# Shaping a two-helix minibinder against a DhaL domain

The target is a DhaL domain-containing protein from Pseudomonadota.

Target sequence: MHDADGVQAAARTLNAESVRRAARVAQDVFSGPLEQTLNEADGRLGDGDTGVTLRRVFARVHAAAQETGGDLGELLGACGRAAAGATGSSLGTLCAVAMLQAGKACSGRTDLPWRDLGGLLQSLVPPLLERGQTQLGDKTVLDMLHAVAQAIANLDEPAAQARAAHAAARQTLDAFRGRPCRIGRARMFGERSVGMDDPGMLALAGLIAALDA

Starting binder, 67 residues: MSEREEMNRRRAKLALDHVIIAIIMIKIAAEKIEKYIEEGDPEDRRDGKMLLGFASELLENAVDLLQ

The predicted pose of the binder on its target:
């Protein structure tokens, strides 16, 4: 039953089914082995509950995405509201803000050309940096989002975008692993955060890897 | 209902989502600021300021959506 719907959802544009599919993949990945990986990464420098938090967030996002109509603004708004209602963590809050910003950009649309996805993601980064009082280079999930958005700029085919995003995510994790964290609770550890992956960057990279599977 | 009125209602739904989430962020920011007042951890003060910054962005977006 469910597989037949997925087979018929091969879309020429990013539409509501594309978002619902991504939300399903996110629910699956954050309720699988990645949960423990994220808790362990978070436990070295933080509270040790990033994986538990994102599992809860994306279970709620998936449910909201399945119950919302085809307007992309309404869909992304509902996803953002579900994310914010699930958690008070900084990472979950950032997810909600990003979804709302994307929702505003897509309001009134049922479709987005795949070639426009990179530009959409790029547009999210400056306001998130400004309001989050952070900069690129600080070793945050926004460094990952920026790198991914750049890697898929000018690509117009979703499978190629997934491959490019996956490669960019791996390269970005590797590039930042040797740097100290400059923001958040990990900043309190200074040089001791060198050699560790940021849990938020690791979460986004894990999701991207799953979207490329 | 006209296409314009339907669009305005959809934009208002999204604006409401922005407002609701901004309220959540303001509540969390207040908790962070209160903890900073009590315990003096500069990270709580920074987190509170960051959350207020995000809430401000969401409220500005909500105003734009309700034009």
């Amino acid at each position: 039953m469910h597989d037949a719907d997925g087979v018929q959802a091969a879309a020429r544009t990013l539409n509501a089914e594309s978002v619902r599919r991504a939300a399903r993949v996110a629910q699956d990945v954050f309720s699988g082995p990645l949960e423990q990986t994220l808790n362990e990464a978070d436990g070295r420098l933080g509270d040790g509950d990033t994986g538990v938090t994102l599992r809860r967030v994306f279970a709620r996002v998936h449910a909201a995405a399945q119950e919302t109509g085809g307007d992309l603004g309404e869909l992304l708004g509902a996803c953002g509201r579900a994310a914010a209602g699930a958690t008070g963590s900084s990472l979950g809050t950032l997810c909600a803000v990003a979804m709302l910003q994307a929702g505003k950009a897509c309001s009134g649309r049922t479709d987005l050309p795949w070639r426009d996805l990179g530009g959409l993601l790029q547009s999210l980064v400056p306001p998130l940096l400004e309001r989050g009082q952070t900069q690129l280079g600080d070793k945050t999930v926004l460094d990952m989002l920026h790198a991914v958005a750049q890697a898929i700029a000018n690509l117009d085919e979703p499978a190629a975008q997934a491959r490019a995003a996956h490669a960019a995510a791996r390269q970005t994790l590797d590039a930042f692993r040797g740097r100290p964290c400059r923001i958040g609770r990990a900043r309190m550890f200074g040089e001791r955060s060198v050699g560790m992956d940021d849990p938020g960057m690791l979460a986004l990279a894990g999701l991207i890897a799953a979207l490329d599977a | 209902m006209s296409e314009r009125e339907e669009m305005n209602r959809r934009r208002a739904k999204l604006a409401l989502d922005h407002v609701i989430i901004a309220i959540i962020m303001i509540k969390i920011a207040a908790e962070k600021i209160e903890k900073y007042i009590e315990e003096g951890d500069p990270e709580d003060r920074r987190d509170g300021k960051m959350l207020l910054g995000f809430a401000s962005e969401l409220l500005e977006n909500a105003v734009d959506l309700l034009q």

The binder lays two helices across a mostly helical site. Target Ala84, Thr93, Val97, Leu100 and Leu128 form a largely nonpolar patch, accompanied by the charged Glu74, Arg81, Lys104, Arg131 and Arg187. All structures and binding effects here are computed predictions, not measurements.

Each round compares one mutation with the current lead, which is initially the starting binder.

## Round 1: His18Gln

Binder His18, in the first helix, rests against target Leu100. With glutamine here, computed binding goes down sharply. Gln18 still touches Leu100, while contacts elsewhere rearrange, including the loss of one between binder Leu14 and target Lys104. A flat ring may fit this spot better than a flexible amide. The lead keeps histidine.

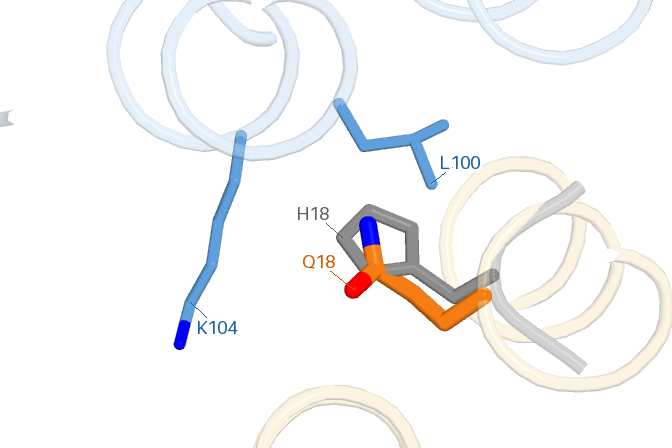
His18Gln, with the old side chain in gray, the new one in orange, and target Leu100 and Lys104 in blue. Dashes in these pictures mark polar contacts in a single prediction; only those that persist from model to model count as bonds in the text.

## Round 2: Arg46Val

In the second helix, binder Arg46 hydrogen-bonds to the backbone of target Gln133 and lies against Ile183. The valine variant ranks about the same and is not kept. Val46 only grazes target Arg187, but binder Met50 and Phe54 gain contacts with target Ser90 and Thr93, which may offset the loss.

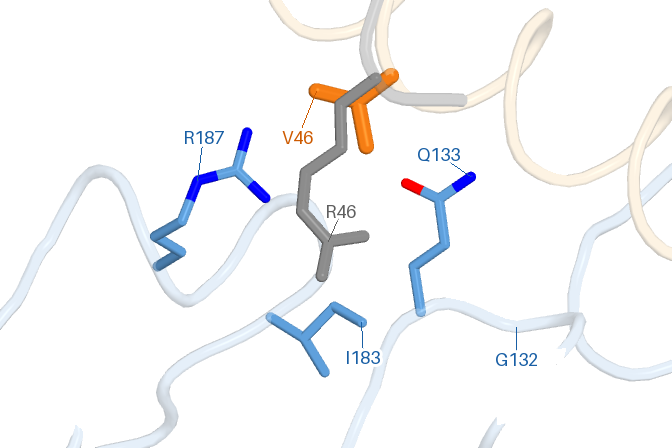
Arg46Val with target Gly132, Gln133, Ile183 and Arg187.

## Round 3: Glu60Tyr

Binder Glu60 forms a salt bridge with target Arg131. Tyrosine leaves computed binding essentially level, so the lead stands. Tyr60 finds no lasting partner on the target, suggesting that the bridge contributes little, as is common for charge pairs that compete with water.

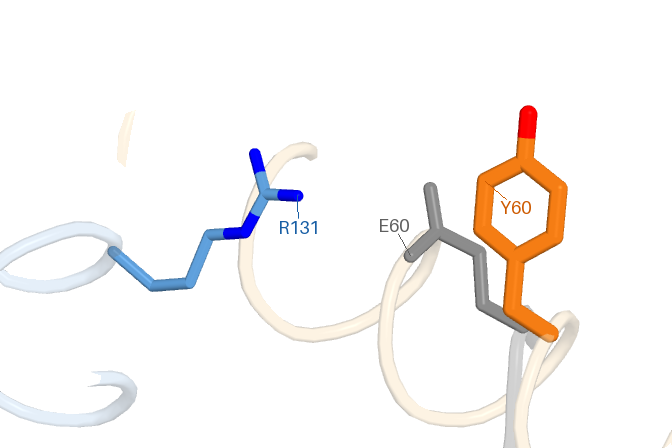
Glu60Tyr with target Arg131.

## Round 4: Asn61Trp

Binder Asn61 sits against target Lys104. Substituting tryptophan makes the modelled interaction weaker, and asparagine stays. Trp61 contacts target Gln101 instead, while on the other helix binder Arg10 and Leu14 lose target Glu74 and Gly73. The bulky double ring may be hard to accommodate without disturbing that helix.

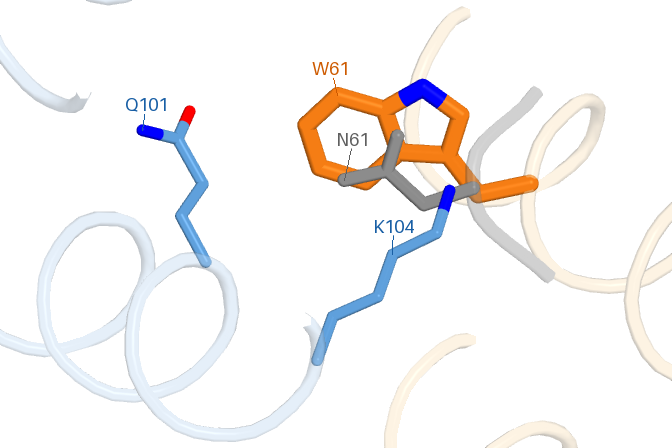
Asn61Trp with target Gln101 and Lys104.

## Round 5: Ile21Ser

Binder Ile21 nestles among target Gly80, Arg81, Ala84 and Leu100. The modelled interface deteriorates with serine, and the mutation is dropped. Ser21 touches Arg81 and Leu100 and hydrogen-bonds to Arg81, but loses Gly80 and Ala84. The binder also shifts, giving up contacts with target Gly73 and Glu74. The hydrogen bond probably cannot replace the nonpolar bulk that seats this helix.

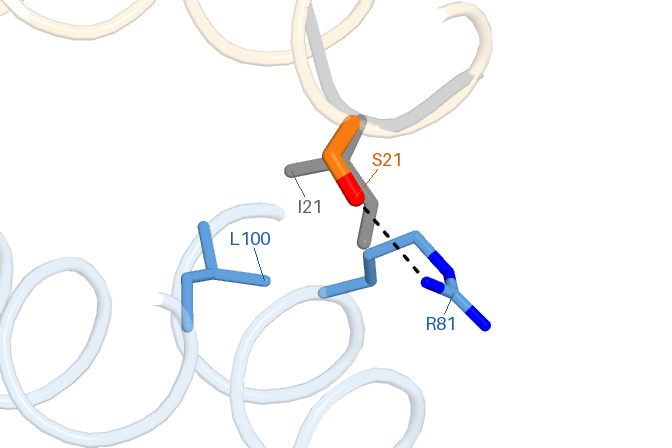
Ile21Ser with target Arg81 and Leu100, the old binder superimposed on the new pose.

## Round 6: Glu57Leu

Binder Glu57 lies along target Arg131 and pairs with its charge. With leucine, computed binding goes up by a large margin, and this variant becomes the current lead.

Leu57 stays against Arg131 and also reaches target Pro127. Elsewhere, binder His18 gains a hydrogen bond to the backbone of target Leu100, and binder Met50 and Phe54 meet target Ser90 and Thr93, although contacts with target Gly77 and Gly80 disappear. One plausible reading is that a side chain with less reach than glutamate lets the binder settle more favorably.

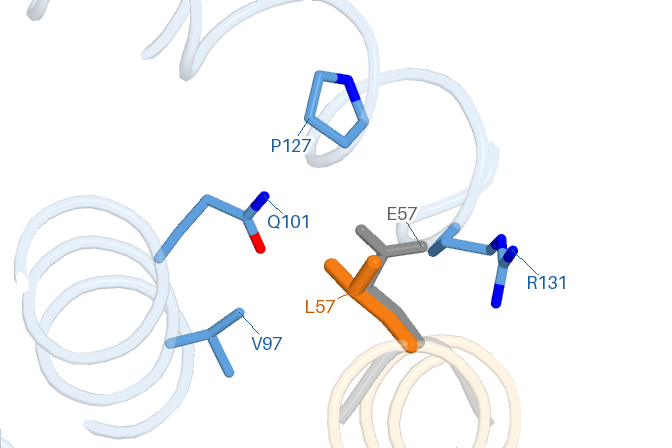
Glu57Leu with target Val97, Gln101, Pro127 and Arg131.

## Round 7: Glu60Asp

Binder Glu60 still pairs with target Arg131 in the current lead. Shortening it to aspartate makes no appreciable difference to the ranking, and glutamate stays. Asp60 preserves the bridge, and binder Arg10 gains one with target Asp71. As with tyrosine, position 60 appears tolerant.

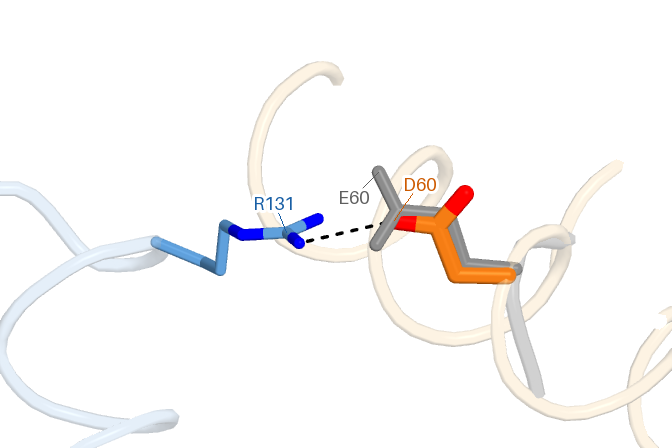
Glu60Asp with target Arg131.

## Round 8: Ile21Val

Binder Ile21 now contacts target Arg81, Ala84 and Leu100. When it is trimmed to valine, the modelled interaction gets stronger, so Val21 joins Leu57 in the current lead.

Valine keeps the same partners. Meanwhile, binder Asp17 and Ile24 pick up contacts with target Gly77 and Ala84, and binder Asn61 hydrogen-bonds to target Lys104. Valine may let its neighbors sit more snugly while preserving the branched, nonpolar surface that serine lacks.

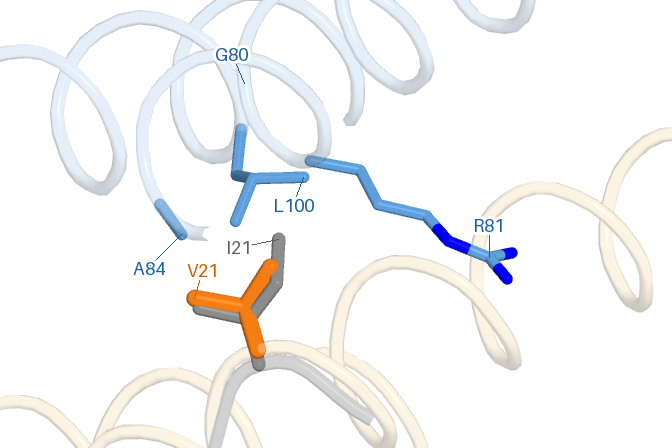
Ile21Val with target Gly80, Arg81, Ala84 and Leu100.

## Round 9: Leu57Asp

Binder Leu57 leans on target Pro127 and Arg131. Computed binding holds roughly steady with aspartate, and leucine remains in the lead. Asp57 loses Pro127 but forms a salt bridge with Arg131, while binder Arg46 gains hydrogen bonds to target Gly132 and Gln133 and some other contacts lapse.

Removing a negative charge is therefore unlikely to explain round 6 by itself. Leucine and aspartate both branch closer to the backbone than glutamate, so shape may matter more.

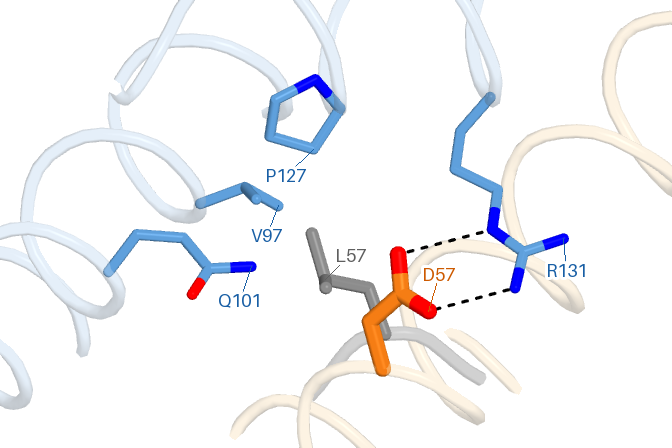
Leu57Asp with target Val97, Gln101, Pro127 and Arg131.

## Round 10: Met25Phe

Binder Met25 covers target Thr93 and Val97. Phenylalanine ranks on a par with it and is not adopted. The ring touches the same residues, but binder Leu51 and Leu58 lose their own contacts with them. Its bulk may simply displace neighboring side chains.

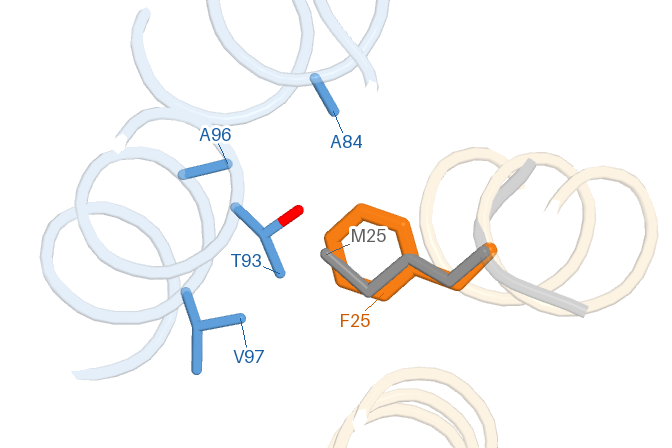
Met25Phe with target Ala84, Thr93, Ala96 and Val97.

## Round 11: Glu43Tyr

Binder Glu43 touches target Gly184 and forms a salt bridge with Arg187. With tyrosine the modelled interaction is about as strong, and the lead is unchanged. Tyr43 has no consistent target contact, so this bridge also seems dispensable.

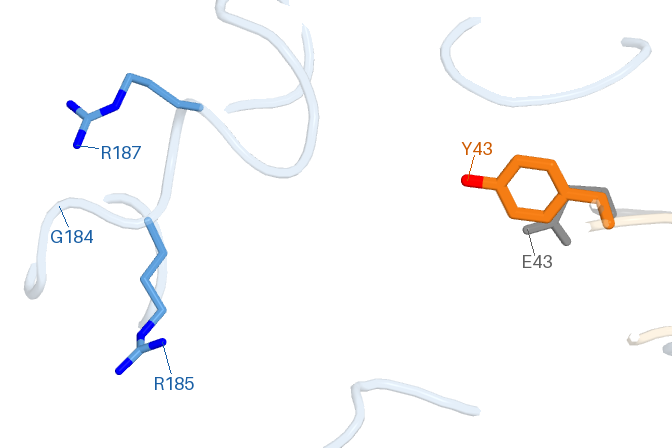
Glu43Tyr with target Gly184, Arg185 and Arg187.

## Round 12: Asn61Tyr

Binder Asn61 now hydrogen-bonds to target Gln101 and Lys104. The modelled interface neither improves nor deteriorates noticeably with tyrosine, so asparagine is retained. Tyr61 lies against both residues, apparently trading hydrogen bonds for surface contact. Its ring may fit more easily than tryptophan's, though the two are tested on different leads.

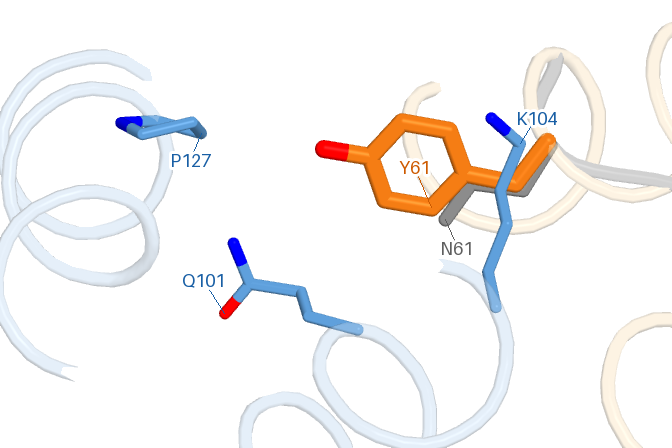
Asn61Tyr with target Gln101, Lys104 and Pro127.

## Round 13: Met25Leu

Leucine replaces binder Met25, which spans target Thr93 and Val97. Computed binding hardly moves, and methionine stays. Leu25 reaches only Thr93, and binder Leu57 loses target Pro127. Together with phenylalanine, this suggests that position 25 accepts several nonpolar shapes.

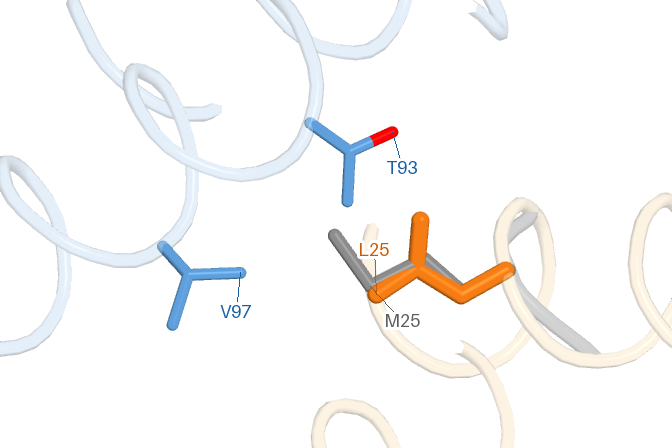
Met25Leu with target Thr93 and Val97.

## Round 14: His18Phe

Binder His18 rests on target Leu100 and hydrogen-bonds to its backbone. The phenylalanine variant ranks alongside the current lead without replacing it. Phe18 cannot make that hydrogen bond, but contacts both Leu100 and target Lys104. Given the large drop with glutamine, an aromatic ring looks like the important feature.

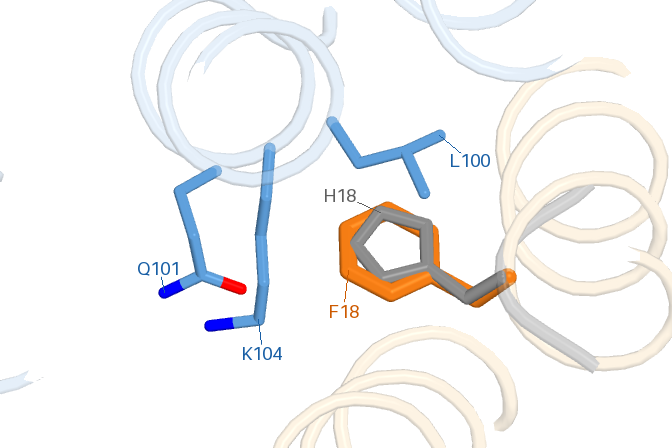
His18Phe with target Leu100, Gln101 and Lys104.

## Round 15: Glu43Asp

Binder Glu43, which reaches target Gly184 and Arg187, is shortened by one carbon. The modelled interaction stays much the same, and the mutation is not carried forward. Asp43 makes no stable contact, perhaps for lack of reach, again implying that little depends on this position.

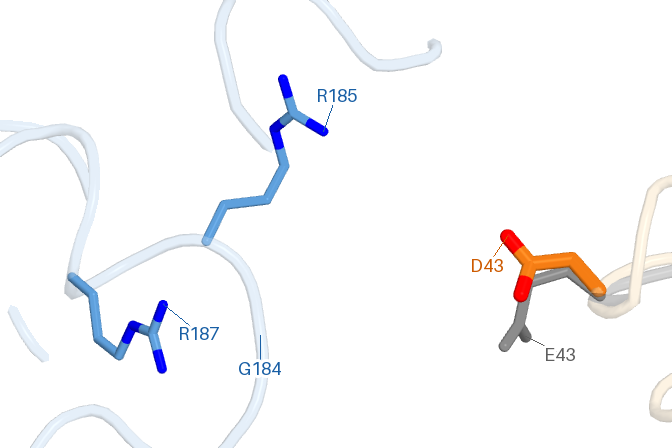
Glu43Asp with target Gly184, Arg185 and Arg187.

## Round 16: Arg11Gln

Binder Arg11 only brushes target Ser107. Glutamine has no clear effect on computed binding, and arginine remains. Gln11 is just as marginal a neighbor of Ser107, which probably explains why losing the charge matters so little.

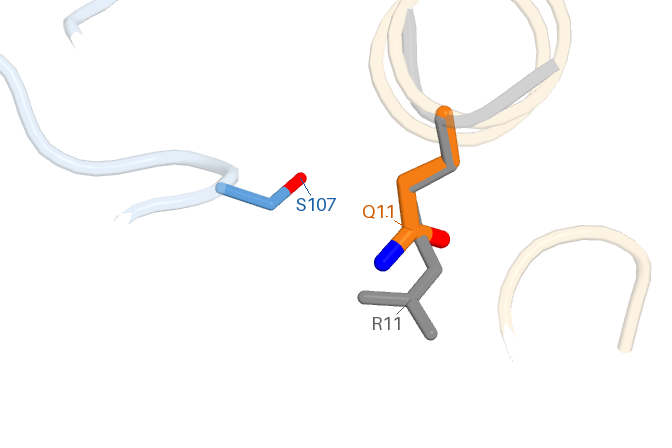
Arg11Gln with target Ser107.

## Round 17: Gly53Ser

Binder Gly53 makes only glancing contact with target Arg131. Serine ranks about equally and is not kept. Ser53 lies against Arg131 and hydrogen-bonds to it through its own backbone. However, binder Ser56 loses its hydrogen bond to that arginine, and binder Leu57 loses target Pro127, so gains and losses may cancel.

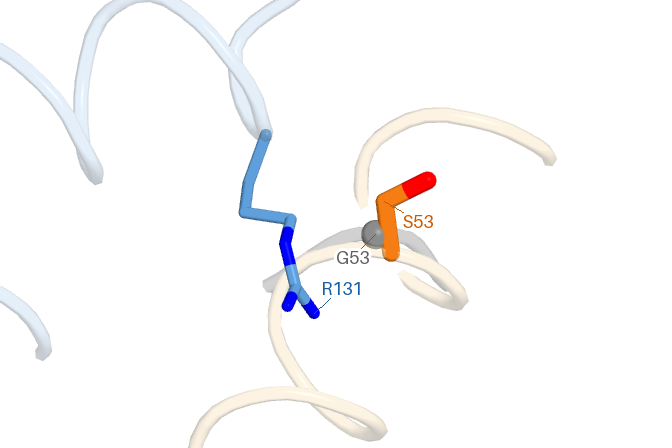
Gly53Ser with target Arg131.

## The resulting design

The best design carries Glu57Leu and Ile21Val, and its predicted binding is far better than that of the start.

Final sequence: MSEREEMNRRRAKLALDHVIVAIIMIKIAAEKIEKYIEEGDPEDRRDGKMLLGFASLLLENAVDLLQ

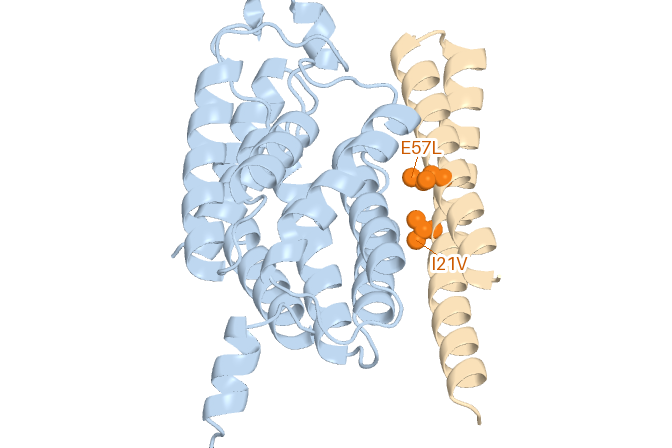
The final complex, with the target in pale blue, the binder in pale orange, and the mutated binder side chains Val21 and Leu57 as orange spheres.

## What this target wants from a binder

On the binder's first helix, the predictions favor an aromatic ring at position 18, against target Leu100, and a compact nonpolar side chain at 21, where valine outranks isoleucine. Position 25, over target Thr93, accepts methionine, leucine or phenylalanine.

On the second helix, they favor leucine or aspartate at position 57, beside target Arg131. Binder Phe54 and Leu58 cover the nonpolar patch around target Val97, although no mutation tests their importance. Position 61 accommodates asparagine or tyrosine. The salt bridges from binder positions 43 and 60 each appear optional, and the mutations tried at 11, 46 and 53 make little difference.

The predictions argue against glutamine at binder position 18, serine at 21, glutamate at 57 and tryptophan at 61. Overall, they favor side chains of fitting size and shape over simply adding hydrogen bonds or salt bridges.